Scientist: How does an antibody grip a patch where opposite charges sit side by side, next to aromatic rings? That is the problem posed by this DUF2188 domain-containing protein.

The target sequence is MSIRSLAKNLPADPDKAGWVLGWGVLRDRYPWHFVDVFADQTTARAEAQRRGAGYVVEFGSHRLGSDEFVCGVTPPEG

The starting antibody Fv is VH: EVQLQQSGADLVKPGASVKLSCTASGFTVTDVDMHWVKQRPEQGLEWIGRINAKRNSTKYDPKFQGKATITTDTSSNTAYLQLSSLTSEDTAVYYCASTSRDTGPQIAYWGQGTSVTVSS VL: DIQMTQSPASLSASVGETVTITCRASGNIDNELAWYQQKQGKSPQLLVYSASNLADGVPSRFSGSGSGTQYSLKINSLQPEDFGSYYCQHYLTDPDTFGGGTKLEIK

Folding the sequences together gives this model.
């Protein structure tokens, strides 16, 4: 398996081993779909826009190597 | 068998807050989108918002931003709607509703509704 | 935000007649549209989803149609139990707005 979620320089989630913090792109209404996580919001917004209706950008925590993403984390400055 | 059991009627004063509950049975709130809908007396349906509890993602109609807060408690399988700074415009029946894990993104099941009356 | 314009606002018809209720969306909603029936004093119930799919237990005299921005609910051979209010709702993007409703009275 190749590594898919190679978002460079994503900080570790201090509360969840194996999770990283970043800007997630996802469809959060059924059918649910996690796309990827990004270091910067502008890149995430461009990807959500490219995907079209129903795709949103949320800052959150992502488990590396999976499609798991949990919203509701306050983004850091930078 | 799917059921959405809502909390009982509330009589509240202007300026106060109220928190309505909706307990699901027959499914888990983390498997569906949960919705809240407002209906003023003799008026139509207004969509308030939805929550994806698995992702902890909430969305609101702009008209309810700052008025409504939707949360869940997964341990009790319950969704909540909190309404703040109540006015007479908030007097309504409030429905919780859910999607079906089997059919798609549309609302499929409705609770019985909770009447909120705001009076001085 | 997509607005739903539902017409007519009210409608009277006799048992056995056929009626049509329409919803127009302000932008393409790609068949992500549902119809709900609400009888007096009751919660809404799903009739149609994905524009044309009947929900379980809904009589075949109900049918939904349309695409793009224009959608319809048709009720053939009206029955006394069809009295009530009807609402469309889109669910393509947030907010999931409802149409204004149609109150159907049976003469």
């Amino acid at each position: 398996m190749s590594i898919r979620s190679l978002a460079k320089n994503l900080p570790a989630d201090p509360d969840k081993a194996g999770w990283v913090l970043g800007w997630g792109v996802l469809r959060d209404r059924y059918p649910w779909h996690f796309v990827d996580v990004f270091a910067d919001q502008t890149t995430a917004r461009a990807e959500a826009q490219r995907r079209g209706a129903g795709y949103v950008v949320e800052f959150g925590s992502h488990r590396l190597g999976s499609d798991e993403f949990v919203c509701g984390v306050t983004p850091p400055e930078g | 068998e799917v059921q959405l059991q809502q909390s009982g009627a509330d009589l509240v004063k202007p300026g106060a807050s109220v928190k309505l509950s909706c307990t699901a049975s027959g499914f888990t709130v983390t498997d569906v989108d949960m919705h809240w809908v407002k209906q003023r007396p003799e008026q139509g349906l207004e969509w308030i918002g939805r929550i994806n509890a698995k992702r902890n993602s909430t969305k609101y109609d702009p008209k309810f931003q700052g008025k409504a807060t939707i949360t869940t408690d997964t341990s009790s399988n319950t969704a909540y709607l909190q309404l703040s700074s109540l006015t007479s415009e908030d007097t309504a029946v409030y429905y919780c509703a859910s999607t079906s894990r089997d059919t798609g993104p549309q609302i499929a099941y409705w609770g019985q509704g909770t009447s909120v009356t705001v009076s001085s | 935000d997509i607005q739903m314009t539902q017409s007519p606002a009210s409608l009277s018809a006799s048992v056995g007649e056929t009626v049509t209720i329409t919803c127009r969306a302000s932008g393409n909603i790609d068949n992500e549209l549902a119809w709900y029936q609400q009888k007096q004093g009751k919660s809404p119930q799903l009739l149609v989803y994905s524009a044309s799919n009947l929900a379980d237990g809904v009589p075949s005299r109900f049918s939904g149609s349309g695409s793009g921005t224009q959608y319809s609910l048709k009720i053939n051979s009206l029955q006394p139990e069809d009295f009530g209010s009807y609402y469309c709702q889109h669910y393509l993007t947030d907010p999931d707005t409802f149409g204004g409703g149609t109150k159907l009275e049976i003469k």

Colleague: The site combines a loop bearing Asp28, Arg29, Tyr30 and Trp32 with strand residues such as Leu26, Phe34, Val56 and Glu58. Target residues take no prefix, while H: and L: mark the antibody's heavy and light chains, each numbered sequentially. All structures and binding outcomes here are computed, not measured.

Scientist: Assuming the L:Tyr91Phe variant were built, would it beat the starting design?

Colleague: Probably not; it is predicted to fall short. This CDR-L3 residue hydrogen-bonds to Arg29 through its backbone, with or without the hydroxyl. Elsewhere, H:Lys59 gains a salt bridge to Asp28 while some packing is lost, but the contacts offer no clear cause.

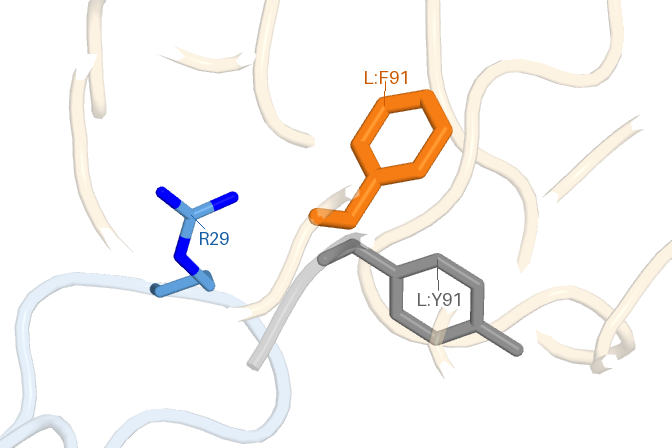
L:Tyr91Phe beside target Arg29, with the old side chain gray, the new one orange and target residues blue. These views use one predicted model apiece and draw its polar contacts as dashes; only those that persist from model to model count as bonds in the text.

Scientist: What would you expect from H:Arg55Phe?

Colleague: Expect stronger binding, probably. In CDR-H2, arginine touches Leu26 and hydrogen-bonds to the backbone of Asp67 and Phe69. Phenylalanine gives up those bonds but lies against Leu26, Asp28 and Trp32, keeping the backbone bond to Cys71. A ring seems to suit this largely nonpolar surface, and the design becomes the running best.

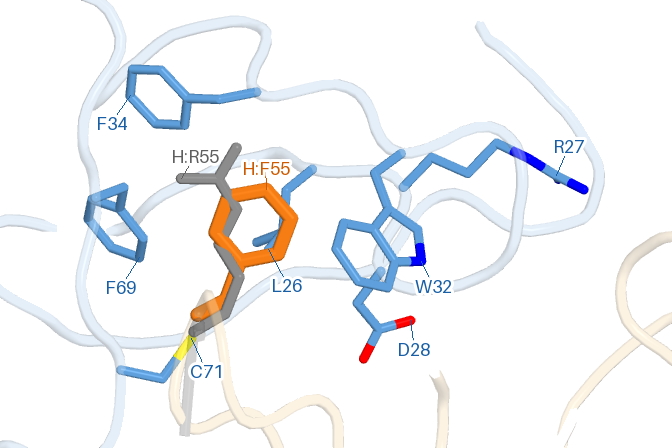
H:Arg55Phe among target Leu26, Asp28, Trp32 and Cys71.

Scientist: Consider L:Asp94Ser. Does it raise, lower or preserve binding?

Colleague: It is predicted to preserve it. The CDR-L3 aspartate forms a salt bridge with Arg29 but sits near the like-charged Asp28. Serine hydrogen-bonds to Arg29 instead, so lost attraction and relieved repulsion may cancel. The aspartate stays.

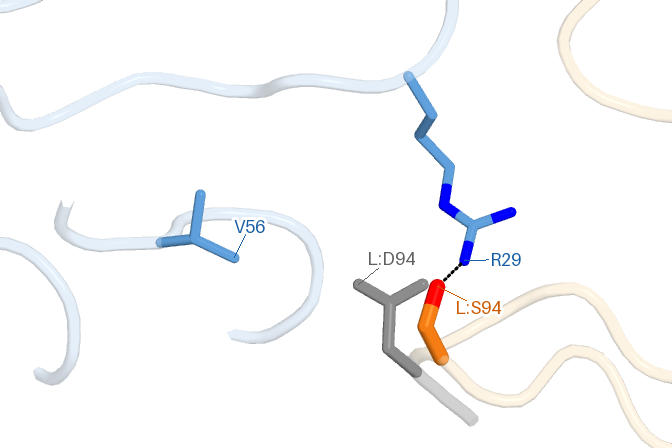
L:Asp94Ser with target Arg29 and Val56.

Scientist: Were the binder to carry H:Phe55Arg and H:Gln106Phe, how would it fare?

Colleague: Likely worse than the running best. The restored arginine touches Trp32 but loses the ring's contacts with Leu26 and Asp28. Neither residue at H:106, in CDR-H3, engages the target steadily. Given the earlier comparison at H:55, losing the ring could be explanation enough.

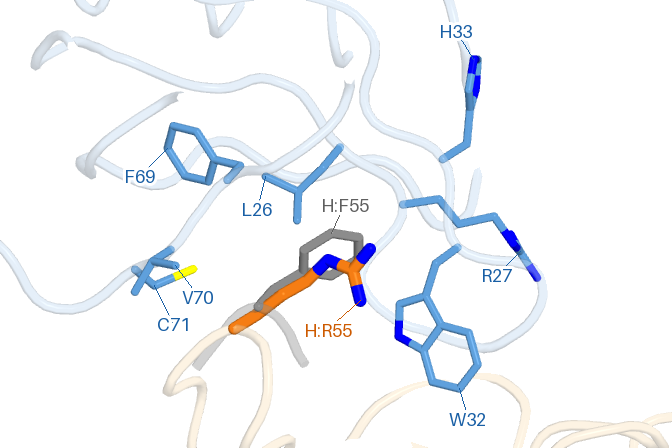
H:Phe55Arg near target Leu26, Trp32 and Cys71.

Scientist: Would a design with H:Pro105Leu and L:Asp94Asn beat the running best?

Colleague: Probably not; it should bind more weakly. In CDR-H3, leucine keeps proline's contact with Tyr30 and adds packing and a backbone hydrogen bond with Arg29. Asparagine loses the Arg29 salt bridge without supplying the hydrogen bond serine made. That may be the cost, though the changes can't be separated.

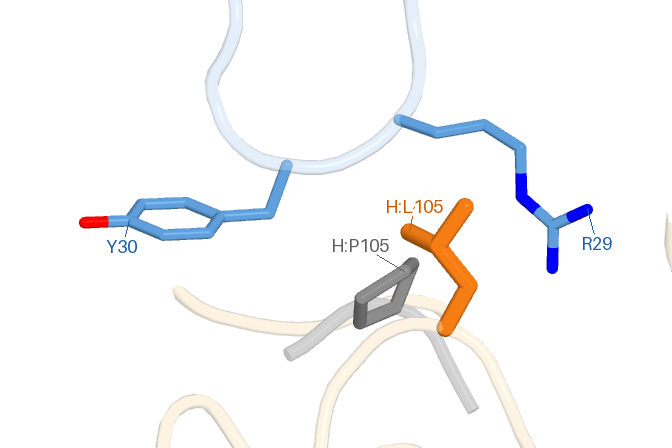
H:Pro105Leu beside target Arg29 and Tyr30.

Scientist: What do you expect if H:Phe55Leu is applied alone?

Colleague: Weaker binding, likely. Leucine keeps the Cys71 backbone bond and touches Asp28, but no longer reaches Leu26 or Trp32. Being hydrophobic is apparently not enough; the ring's broad, flat face seems to matter.

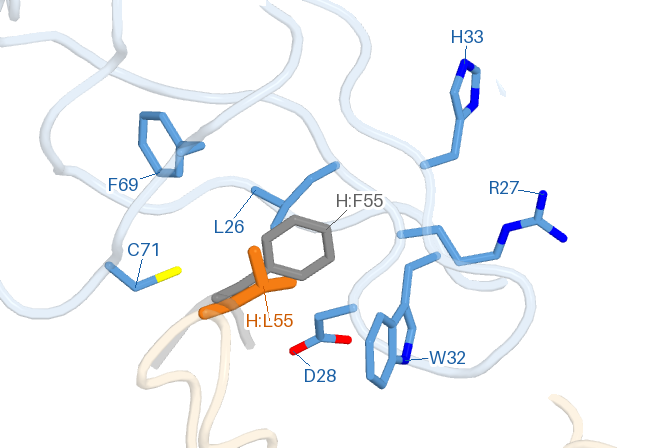
H:Phe55Leu with target Leu26, Asp28 and Trp32.

Scientist: Take H:Ser57Arg together with H:Pro105Leu. Which way does binding move?

Colleague: Up, in the prediction. The CDR-H2 serine touches and hydrogen-bonds to Asp28. Arginine stretches along Val56 and Cys71 and forms salt bridges with Asp28 and Glu58, while H:Lys59 loses its own bridge to Glu58. Leucine rests against Tyr30, as proline did. A long cation between acids is an appealing explanation, but neither change is isolated. Both enter the running best.

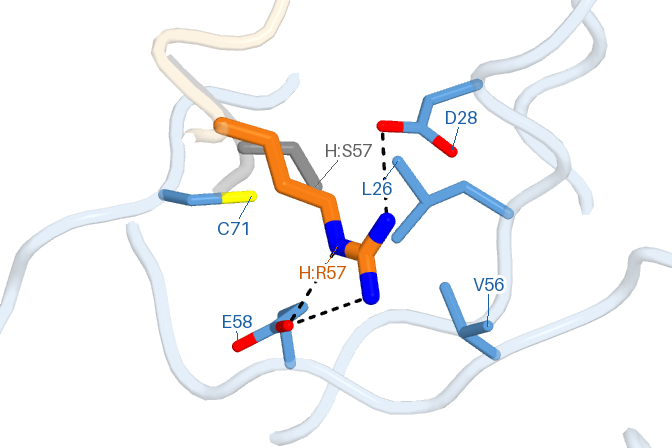
H:Ser57Arg among target Asp28, Val56, Glu58 and Cys71.

Scientist: How would the binder fare with H:Thr30Ile?

Colleague: Likely far worse than the running best. Either side chain in this CDR-H1 position only grazes Trp32. Elsewhere, H:Asn52 loses packing against Asp28 and H:Arg101 gains contact with Tyr30. Swapping a hydroxyl for nonpolar bulk might disturb the loops, but the contacts don't account for so large a drop.

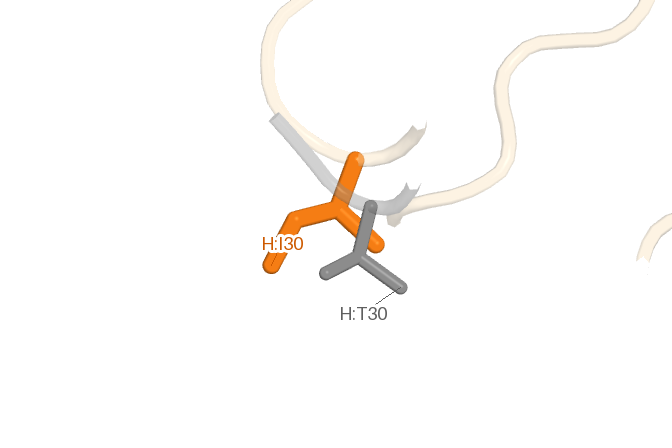
H:Thr30Ile, with no target residue close enough to be drawn.

Scientist: If L:Tyr91Asp were built, would it outdo the running best?

Colleague: Probably not; it is predicted to be weaker. An acid near Arg29 sounds attractive, yet it forms no salt bridge and just keeps tyrosine's backbone hydrogen bond. It may crowd the nearby acids L:Asp94 and L:Asp96, though that is conjecture.

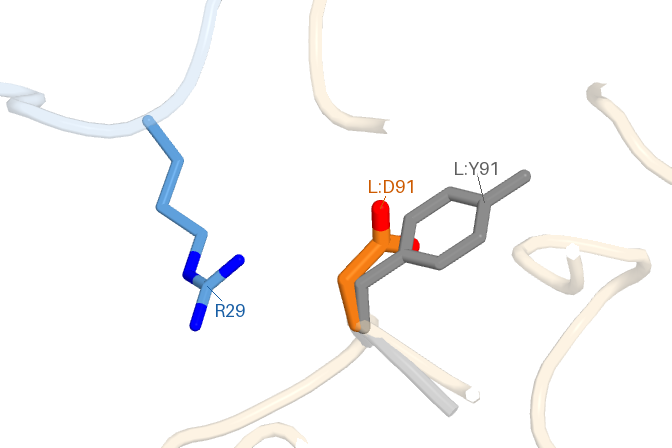
L:Tyr91Asp next to target Arg29.

Scientist: What should I expect from H:Gly104Arg?

Colleague: Stronger binding, probably. Glycine in CDR-H3 hardly reaches Tyr30, whereas arginine lies against it. A long, positively charged side chain can suit an aromatic ring through both packing and cation–π attraction, which may explain the gain. This becomes the running best.

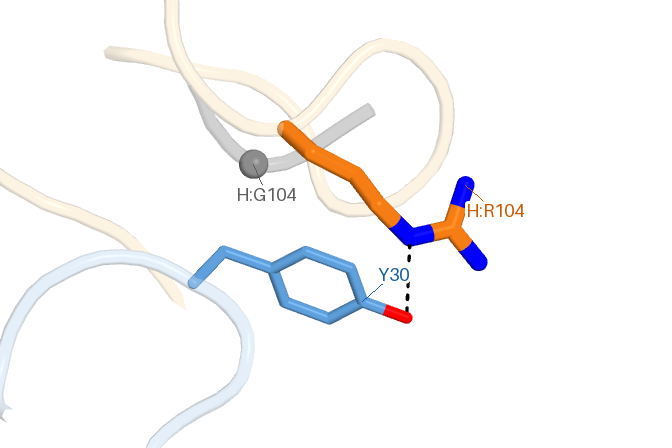
H:Gly104Arg beside target Tyr30.

Scientist: Consider L:Tyr91Gln. What does it do to binding?

Colleague: It preserves it, by prediction, even though the backbone hydrogen bond to Arg29 fades to a glancing contact. Phenylalanine and aspartate kept that bond and fared worse, so it can't explain the pattern here. Tyrosine stays.

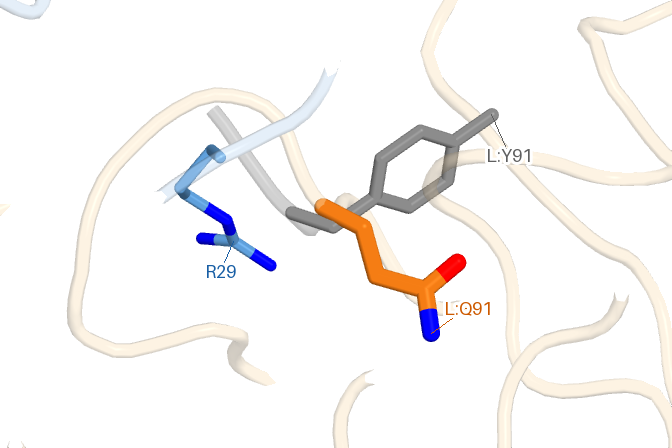
L:Tyr91Gln near target Arg29.

Scientist: Were the binder to carry H:Arg50Tyr, where would it stand?

Colleague: Likely far below the running best. This CDR-H2 arginine forms a salt bridge with Asp28 and leans on Arg29 despite their like charges. Tyrosine still touches Arg29 but offers Asp28 only a hydrogen bond, and L:Tyr91 loses its bond to Arg29. The salt bridge seems worth much more than the repulsion costs.

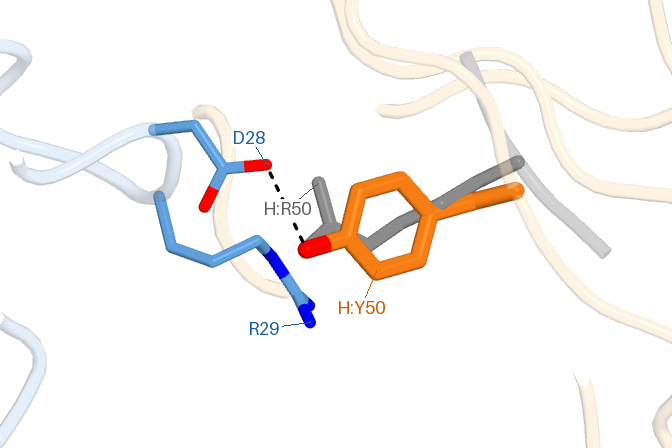
H:Arg50Tyr with target Asp28 and Arg29.

Scientist: Would H:Asn52Asp combined with H:Phe55Leu beat the running best?

Colleague: Probably not; it is predicted to fall far short. The CDR-H2 asparagine hydrogen-bonds to the Asp28 backbone and nestles against Asp28 and Trp32, while aspartate makes no lasting contact. Leucine retains Trp32 and the Cys71 bond but loses Leu26, Asp28 and Phe34. Leucine alone was already unfavorable, and putting an acid beside Asp28 plausibly adds to the loss.

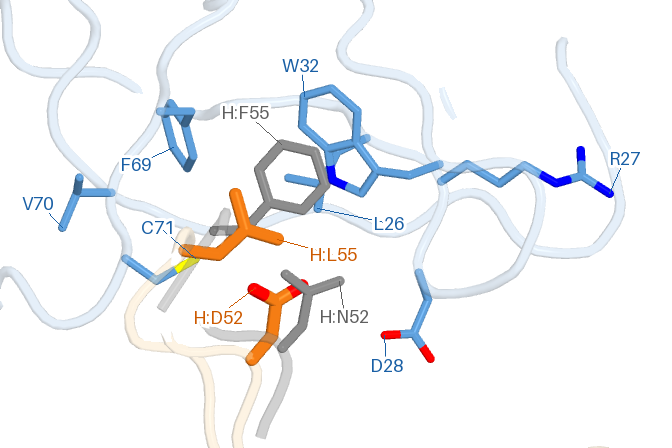
H:Asn52Asp and H:Phe55Leu near target Leu26, Asp28 and Trp32.

Scientist: What would you expect with L:Asp96Leu?

Colleague: Weaker binding, likely. Leucine removes this CDR-L3 salt bridge to Arg29 and finds no steady contact of its own. L:Asp94 loses its bridge too. L:Glu32 pairs with Arg29 instead, but evidently doesn't make up the difference.

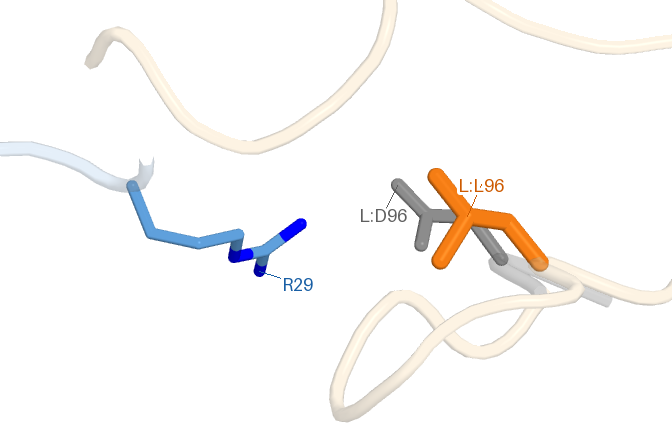
L:Asp96Leu near target Arg29.

Scientist: Does H:Thr30Ser raise, lower or preserve binding?

Colleague: It should preserve it. Serine, like threonine, only brushes Trp32. Set beside the isoleucine result, this suggests the position favors a small, hydroxyl-bearing side chain for reasons other than direct contact. Threonine stays.

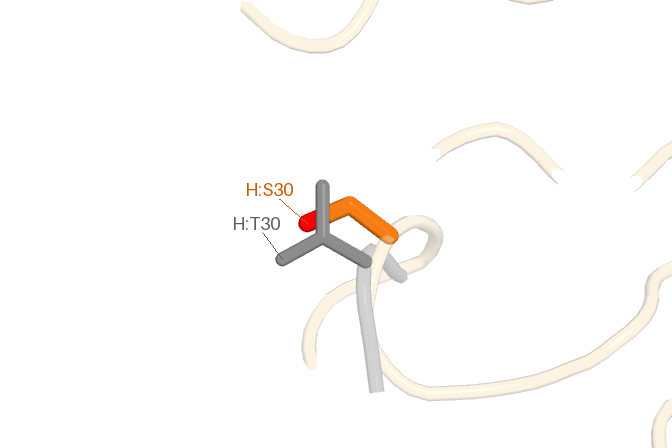
H:Thr30Ser, with no target residue near enough to appear.

Scientist: How would a binder with H:Arg104Lys compare?

Colleague: Likely on par with the running best. Lysine lies against Tyr30 as arginine does, so a long cationic side chain seems sufficient, without any special need for the guanidinium group. Arginine is retained.

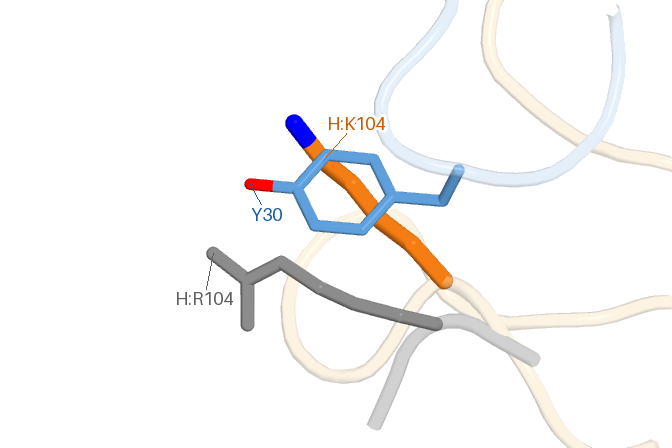
H:Arg104Lys beside target Tyr30.

Scientist: Assuming H:Arg57Tyr and L:Thr93Gln were built together, would they beat the running best?

Colleague: Probably not; the pair is predicted to fall short. Tyrosine covers the same Asp28, Val56, Glu58 and Cys71 surface but can't form arginine's salt bridges. Either residue at L:93, in CDR-L3, just skims Arg29. The missing charge is the likelier cause, though it isn't isolated.

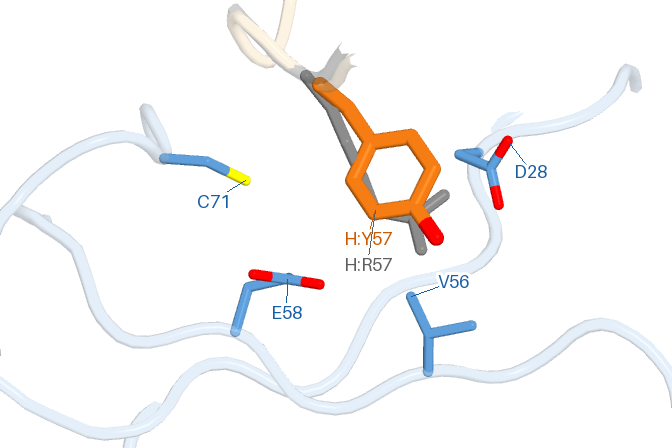
H:Arg57Tyr among target Asp28, Val56, Glu58 and Cys71.

Scientist: What would you expect from H:Val32Pro?

Colleague: Expect weaker binding, likely. Valine and proline both make only marginal contact with Trp32, so the interface doesn't explain it. Proline restricts the backbone and removes an amide hydrogen, which might distort CDR-H1.

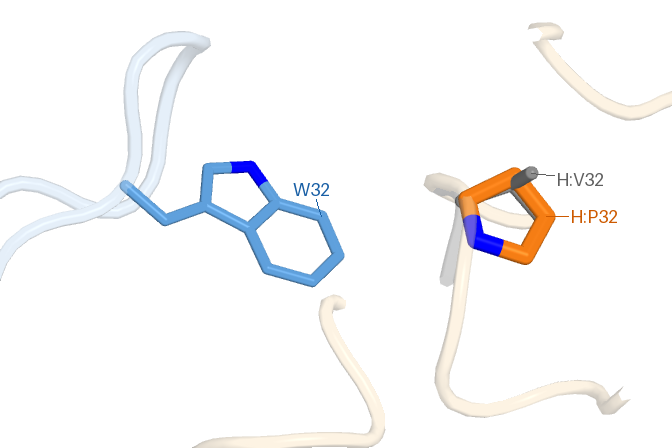
H:Val32Pro near target Trp32.

Scientist: Which design comes out best overall?

Colleague: The one carrying H:Arg55Phe, H:Ser57Arg, H:Gly104Arg and H:Pro105Leu. It is predicted to bind far better than the start, and its interface is modelled with confidence.

Its sequence is VH: EVQLQQSGADLVKPGASVKLSCTASGFTVTDVDMHWVKQRPEQGLEWIGRINAKFNRTKYDPKFQGKATITTDTSSNTAYLQLSSLTSEDTAVYYCASTSRDTRLQIAYWGQGTSVTVSS VL: DIQMTQSPASLSASVGETVTITCRASGNIDNELAWYQQKQGKSPQLLVYSASNLADGVPSRFSGSGSGTQYSLKINSLQPEDFGSYYCQHYLTDPDTFGGGTKLEIK

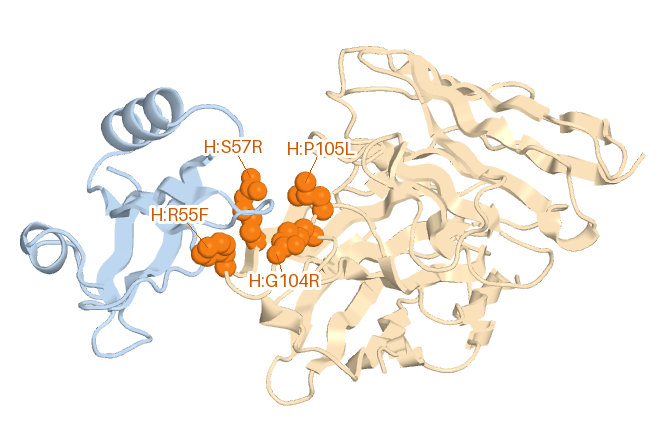
The final complex, with the target pale blue, the binder pale orange and side chains that differ from the start as orange spheres.

Scientist: So what does this target want from a binder?

Colleague: The predictions favor giving each charge its own partner. CDR-H2 meets the acids, with H:Arg50 at Asp28 and H:Arg57 spanning Asp28 and Glu58, while neutral H:Asn52 holds the Asp28 backbone. CDR-L3 meets Arg29, chiefly through L:Asp96; L:94 accepts aspartate or serine. The nonpolar patch of Leu26, Trp32 and Phe34 favors phenylalanine at H:55 over leucine or arginine. Tyr30 favors arginine or lysine at H:104, with H:Leu105 alongside, though that leucine's own contribution is unresolved.

The predictions argue against trading the charges at H:50 or L:96 for uncharged bulk and, less certainly, against tyrosine at H:57 or an acid at H:52. Positions with little side-chain contact also matter: keep threonine or serine at H:30 and tyrosine or glutamine at L:91, and avoid proline at H:32.